# Binding a helix and a strand edge on a Spirochaetota acylphosphatase

This site on a Spirochaetota acylphosphatase posed a mixed chemical problem: a helix lay beside β-strands, bringing greasy side chains, charged groups and polar backbone close together. A binder had to cover the nonpolar surface without leaving buried polar groups unpartnered. All structures and outcomes here were computed, and real binding may differ.

Target sequence: MISRLYNFRGYVQNVGFRSFVRNIVTQYGITGWVQNMSDGSVSALFEGEKSNIDNAIAKIVNGNGIVEVTDFVVVEEKYLQQRCFKSFFIKF

Starting 93-residue minibinder: MSRSERSTRYFVESVPPRHRAQARRIARARARALRNRNLSVRSARRFYRAARRLYRILRKNGPPLARAAILVAYRFARRTYRRARRRARRRRQ

Structure prediction before any mutation:
């Protein structure tokens, strides 16, 4: 099990992106959080199995016709023995 | 290591080995485009066509992370090409 911190850029604030992320990642058993950043980007911490996180990222980047990711990076990645979060939440 | 360099390594490593040379070329072209906001139409078209080709190869059957990364690169290349064409058109007016 891993923890990955992502940062997303693009048309990702004020377009329902955080809810879009939450709805996708919960389908893959991912816990953690997603947060708007002051520079207009969105950061998200994903806890789960690597393959599930990779599948979720593919869906998130694909978008929904309104949301558009133009760039993303993995800021940090760690192995986890145990989840730090019980759910996936929007962090304000 | 810069955000762009980290993103590039992650992308290239996710791509199947037989396509990594192509992925590296696309990553280098993306880096050049980020450094030079005024790429020529020819350079921008070449980048766009290379990104589109790899996107078409990976879109259905590539690893999920590779599909995501190439889609982002393709979208960026397309915008870069469209912007270069608009600049060239304005200079003719």
């Amino acid at each position: 099990m891993i923890s990955r911190l992502y940062n997303f850029r693009g048309y990702v604030q004020n377009v329902g992106f955080r809810s879009f992320v939450r709805n996708i990642v919960t389908q893959y058993g991912i816990t953690g959080w997603v947060q708007n950043m002051s520079d207009g980007s969105v950061s998200a911490l994903f806890e789960g199995e690597k393959s599930n996180i990779d599948n979720a990222i593919a869906k998130i980047v694909n978008g929904n016709g309104i949301v558009e990711v133009t760039d993303f990076v993995v800021v940090e990645e760690k192995y986890l023995q145990q989840r730090c979060f019980k759910s996936f939440f929007i962090k304000f | 290591m810069s955000r762009s360099e980290r993103s590039t390594r992650y992308f290239v490593e996710s791509v199947p080995p037989r396509h990594r040379a192509q992925a590296r070329r696309i990553a280098r072209a993306r880096a050049r485009a980020l450094r030079n906001r005024n790429l020529s139409v020819r350079s921008a078209r070449r980048f766009y066509r290379a990104a589109r080709r790899l996107y078409r190869i990976l879109r259905k059957n590539g690893p999920p992370l590779a599909r995501a990364a190439i889609l982002v690169a393709y979208r960026f290349a397309r915008r870069t090409y469209r912007r270069a064409r608009r600049r060239a058109r304005r200079r003719r007016q």

At the start, the binder's helix 1 met the target's strands, with binder R3 hydrogen-bonded to target N7 and paired with target D71. Binder helix 4 lay across the target's helix and its strand residues E68, T70 and F72. Each mutant was made from, and compared with, the best design so far.

## 1. Y10Q and R86L

Y10Q with R86L was predicted to improve binding. In helix 1, tyrosine had hydrogen-bonded to target R4 and rested against R4 and V74. Glutamine kept the V74 contact and bonded to its backbone, plausibly because an amide suits an exposed strand edge. Binder S7 also gained a hydrogen bond to target D71, while position 86 made no lasting contact in either form. Both edits were carried forward.

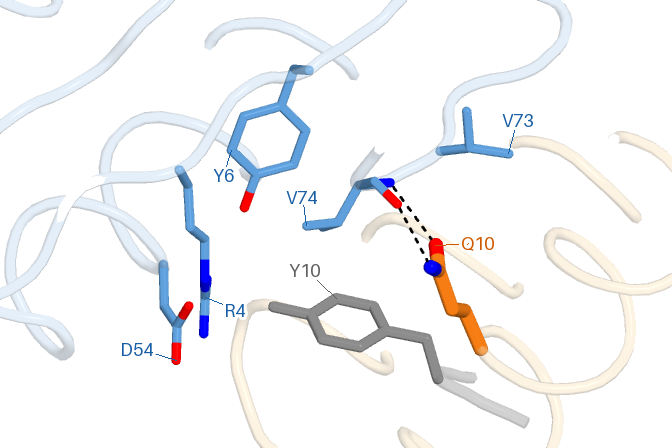
Y10Q, with the old side chain in gray, the new one in orange, and target residues including R4, V73 and V74 in blue. In every panel, a dashed line is a polar contact in that particular model; the description keeps to bonds found in a majority of the models.

## 2. R6Q and Q10R

This pair was computed to be strongly unfavorable. Binder R6 had only grazed the target, and Q6 bonded to the backbone of target V74, but R10 gave up its own bond there. It formed a salt bridge with target E77 while approaching the like-charged target R4. Possible repulsion, and lost hydrogen bonds from binder R3 and S7, may have outweighed the gains.

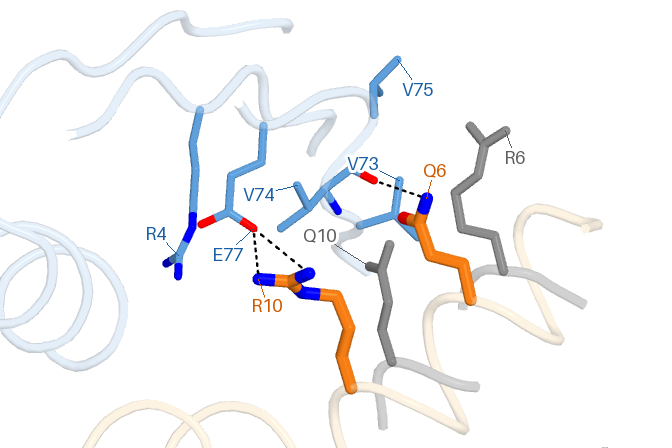
Q10R and R6Q near target R4, V74, V75 and E77.

## 3. R30E and A68L

With R30E and A68L, the binder was less likely to bind, by the model. Glutamate in helix 2 removed the salt bridge to target D71. Leucine in helix 4 extended alanine's contacts with target V61 and F72 to I57 and A58, but binder P64 and L71 lost contacts with the target's helix. Either the charge reversal or crowding could have been responsible.

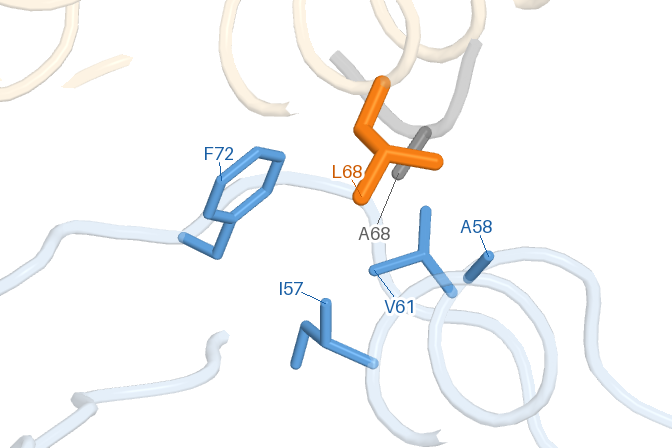
A68L beside target I57, A58, V61 and F72.

## 4. S7Y and A68P

Combining S7Y with A68P was predicted to be highly deleterious. Tyrosine exchanged serine's hydrogen bond to target D71 for packing against D71 and V73. Proline still touched target V61 and F72 and added A58, but binder P64 and L65 lost their contacts. Proline lacks a backbone NH and may have distorted helix 4.

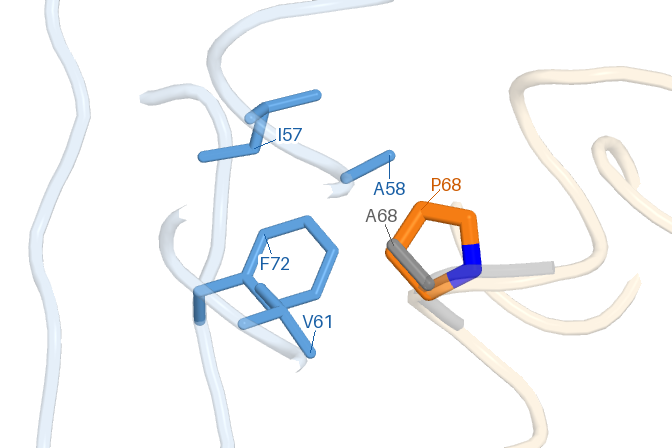
A68P beside target I57, A58, V61 and F72.

## 5. N61D and A69I

N61D plus A69I was predicted to impair binding. Binder position 61, in a loop, held no stable contact before or after. Isoleucine leaned on target F72, which alanine had only brushed, and binder S7 lost its bond to target D71. These small changes did not clearly explain the result.

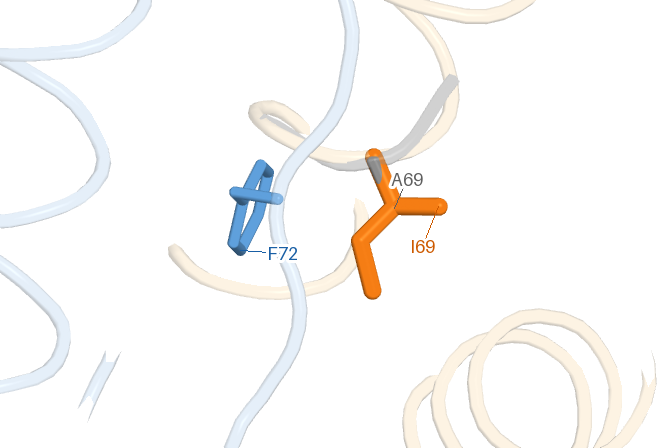
A69I next to target F72.

## 6. A69V and V72Y

The model computed A69V with V72Y to be unfavorable. Binder V69 settled against target F72, and binder Y72 spread beyond valine's partners, target T70 and F72, onto V61 and D71. Binder R30 and L71 gained contacts too, though S7 lost its hydrogen bond. The added bulk may have shifted helix 4 out of a better fit.

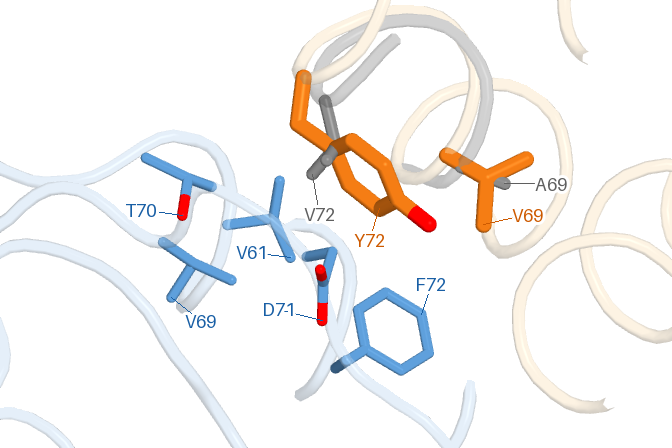
V72Y and A69V against target V61, T70, D71 and F72.

## 7. Q10H and R79F

Together, Q10H and R79F were predicted to be very harmful. Histidine stayed against target V74 without glutamine's backbone bond. In helix 4, phenylalanine abolished arginine's salt bridge to target E68 and found no replacement. Both edits removed polar links, so either could have contributed.

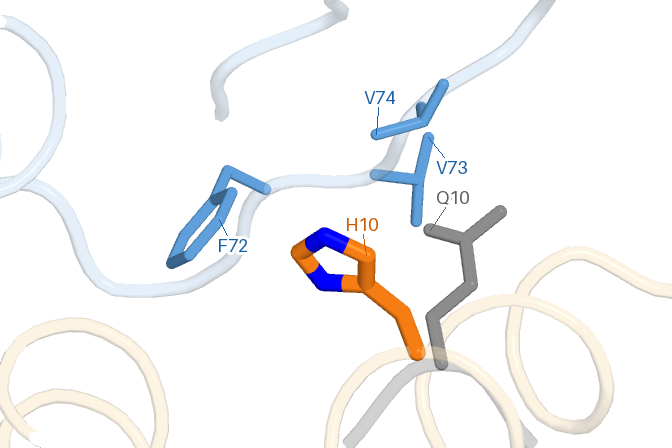
Q10H near target F72, V73 and V74.

## 8. Q10F and H19Y

This mutant was less likely to bind, according to the model. Phenylalanine touched target V74, but its ring could not replace glutamine's hydrogen bond, and binder S7 lost its bond to target D71. Binder loop position 19 had no steady partner in either form, making position 10 the likelier cause.

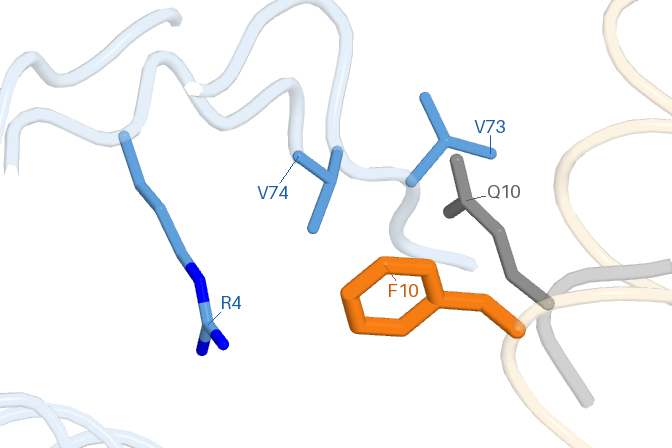
Q10F near target R4, V73 and V74.

## 9. Q10N and R79E

Q10N with R79E was predicted to be deleterious. The shorter amide preserved both the packing and the backbone bond at target V74, and binder R6 gained contacts with target V73 and V75. Glutamate, however, ended the salt bridge to target E68, which suggested that the positive charge at binder position 79 had been useful.

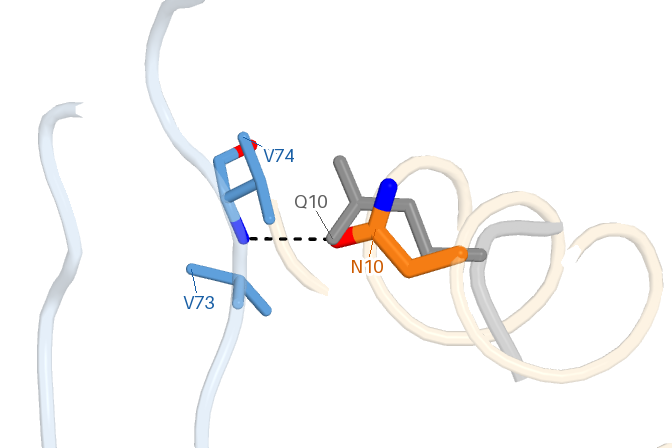
Q10N beside target V73 and V74.

## 10. S7F and L39I

The pairing of S7F and L39I was predicted to be beneficial. Phenylalanine surrendered serine's bond to target D71 and only skimmed target F72 and V73, while binder loop position 39 stayed without a lasting contact. Binder R6 now lay against target V73 and bonded to the V75 backbone, and binder Q10 traded its packing on target V74 for an added bond to the F72 backbone. Helix 1 may thus have seated better along the strand. Both edits were kept.

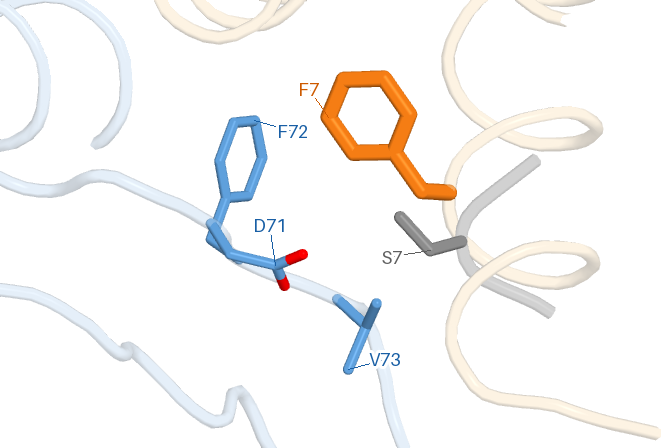
S7F near target D71, F72 and V73.

## 11. R30K and A69Y

These edits were predicted to be neutral. Lysine maintained the salt bridge to target D71, suggesting that either positive side chain could serve. Tyrosine pressed on target F72 more than alanine had, while binder Q10 exchanged its F72 backbone bond for packing on target V74. Neither edit was kept.

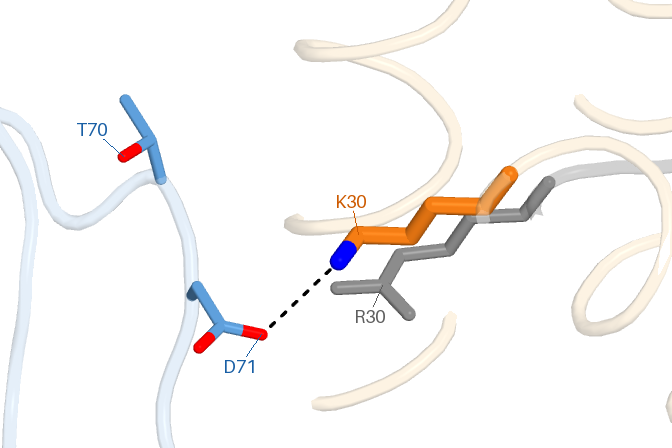
R30K near target T70 and D71.

## 12. R3K and Q10A

R3K with Q10A was predicted to impair binding severely. Binder R3 had bonded to the side chain and backbone of target N7, paired with D71 and lain against R9 and V73. Lysine retained only the proximity to positively charged R9, perhaps because it lacks arginine's flat, multi-donor head. Alanine lost all of glutamine's contacts, and binder R6 also let go of the strand.

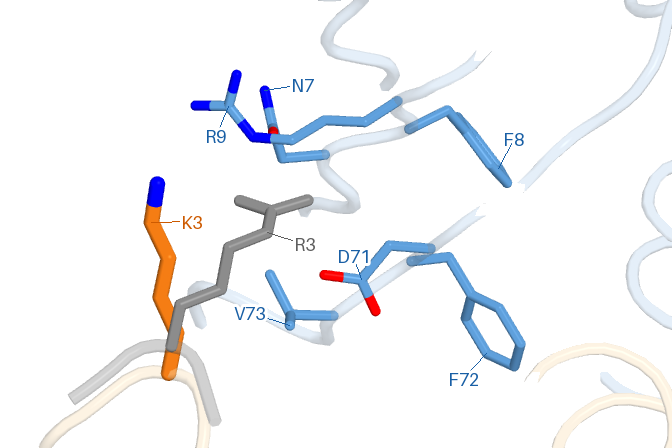
R3K among target N7, R9, D71 and V73.

## 13. P64Y and L71Q

The model found P64Y with L71Q much less likely to bind. Near the start of helix 4, tyrosine kept proline's contacts with target D54 and N55 and added A58. Glutamine still touched target V61, as leucine had. The contacts offered little explanation, though losing proline's rigidity or setting a polar group against valine might have been costly.

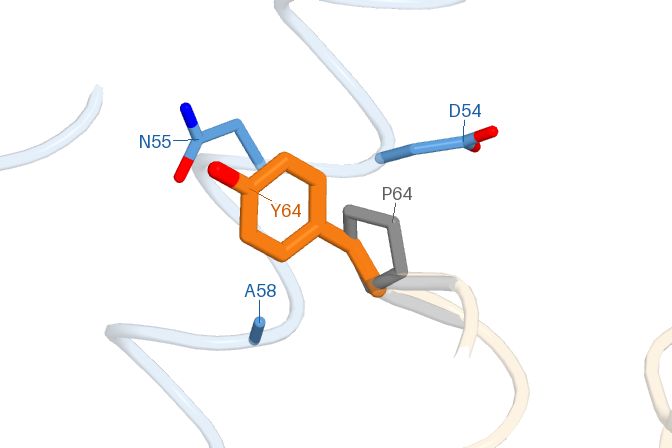
P64Y beside target D54, N55 and A58.

## 14. R3I and Q10H

R3I and Q10H together were computed to be very unfavorable. Isoleucine could supply neither arginine's hydrogen bonds nor its salt bridge, and only brushed target V73. Histidine held no stable contact where glutamine had bonded to the backbone of target F72 and V74. Helix 1 had apparently lost its main polar anchors.

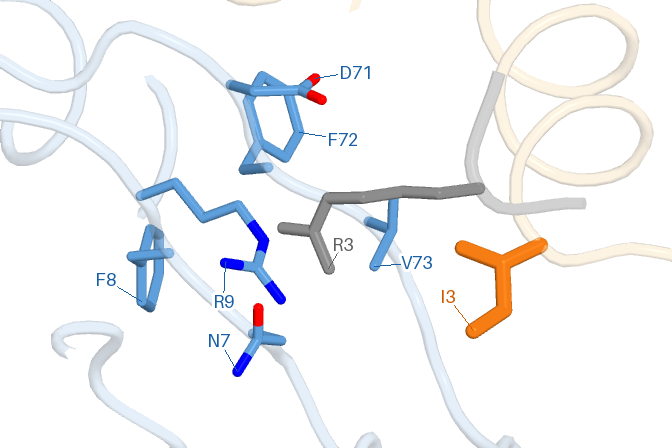
R3I among target N7, R9, D71 and V73.

## 15. R6N and R75H

Introducing R6N and R75H was predicted to be markedly harmful. Asparagine still touched target V73, but its backbone bond moved from target V75 to V74, and binder Q10 lost its backbone bonds, possibly through competition. In helix 4, histidine was probably too short to reach the backbone of target V61 and N62 as arginine had.

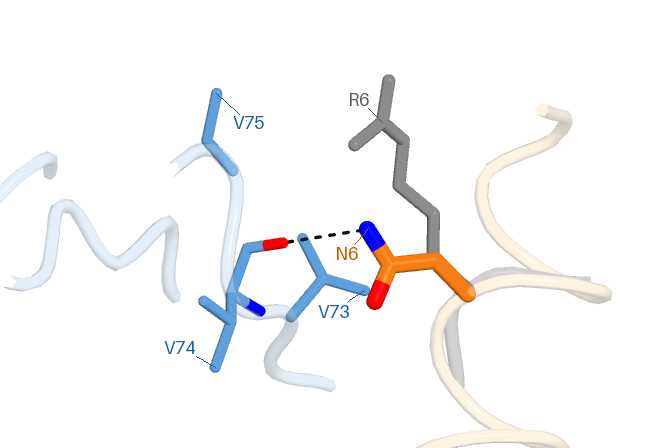
R6N along target V73, V74 and V75.

## 16. A69G and F76N

A69G with F76N was predicted to be helpful. Glycine, like alanine, hardly met target F72. Asparagine bonded to the backbone of target T70, where phenylalanine had held no contact. Binder V72 gained packing on target V69, and binder R75 bonded to that residue's backbone. The new amide, the smaller residue or both may have drawn helix 4 closer. Both edits were kept.

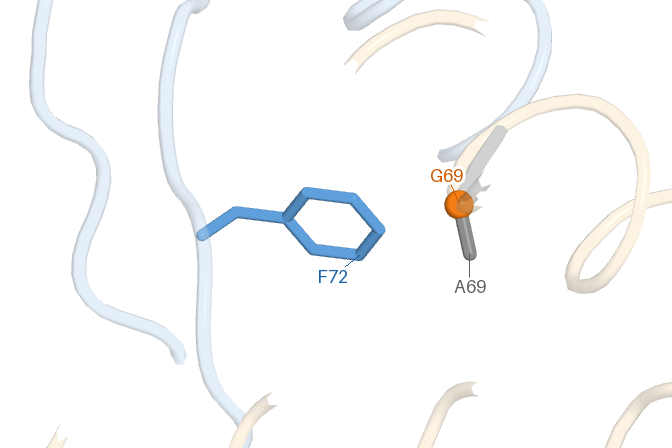
A69G next to target F72.

## The resulting design

Mutant 16 was the best overall, carrying S7F, Y10Q, L39I, A69G, F76N and R86L. It was computed to be far more favorable than the start, with a confidently predicted interface.

Final sequence: MSRSERFTRQFVESVPPRHRAQARRIARARARALRNRNISVRSARRFYRAARRLYRILRKNGPPLARAGILVAYRNARRTYRRARLRARRRRQ

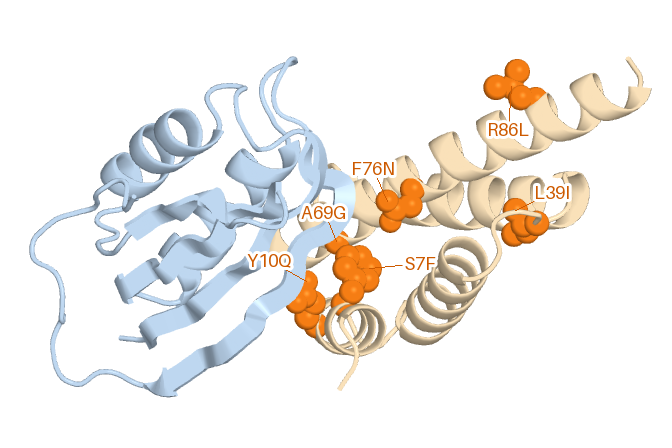
The whole final complex, with the target in pale blue, the binder in pale orange and side chains that differ from the start as orange spheres.

## What the target wants from a binder

The predictions favored polar side chains that reach the target's backbone: binder Q10 at target F72 and V74, R6 at V75, N76 at T70, and R75 at V61, N62 and V69. They also favored arginine at binder position 3, linking target N7 and D71, arginine or lysine at 30 facing D71, and arginine at 79 near target E68, although that salt bridge was absent from the final model.

For nonpolar contact, the predictions favored binder F7 on target F72, with P64, L65, A68, L71 and V72 covering the target's helix and neighboring strand. Glycine at binder position 69 accompanied a gain, though tyrosine there appeared tolerated.

Changes to avoid, by the model, included replacing those arginines with acidic, nonpolar or much shorter residues, lysine at binder position 3, losing the amide at 10, extra bulk at 64, 68 or 72, proline at 68 and a polar residue at 71. Because all edits came in pairs, these preferences for single positions remained inferences.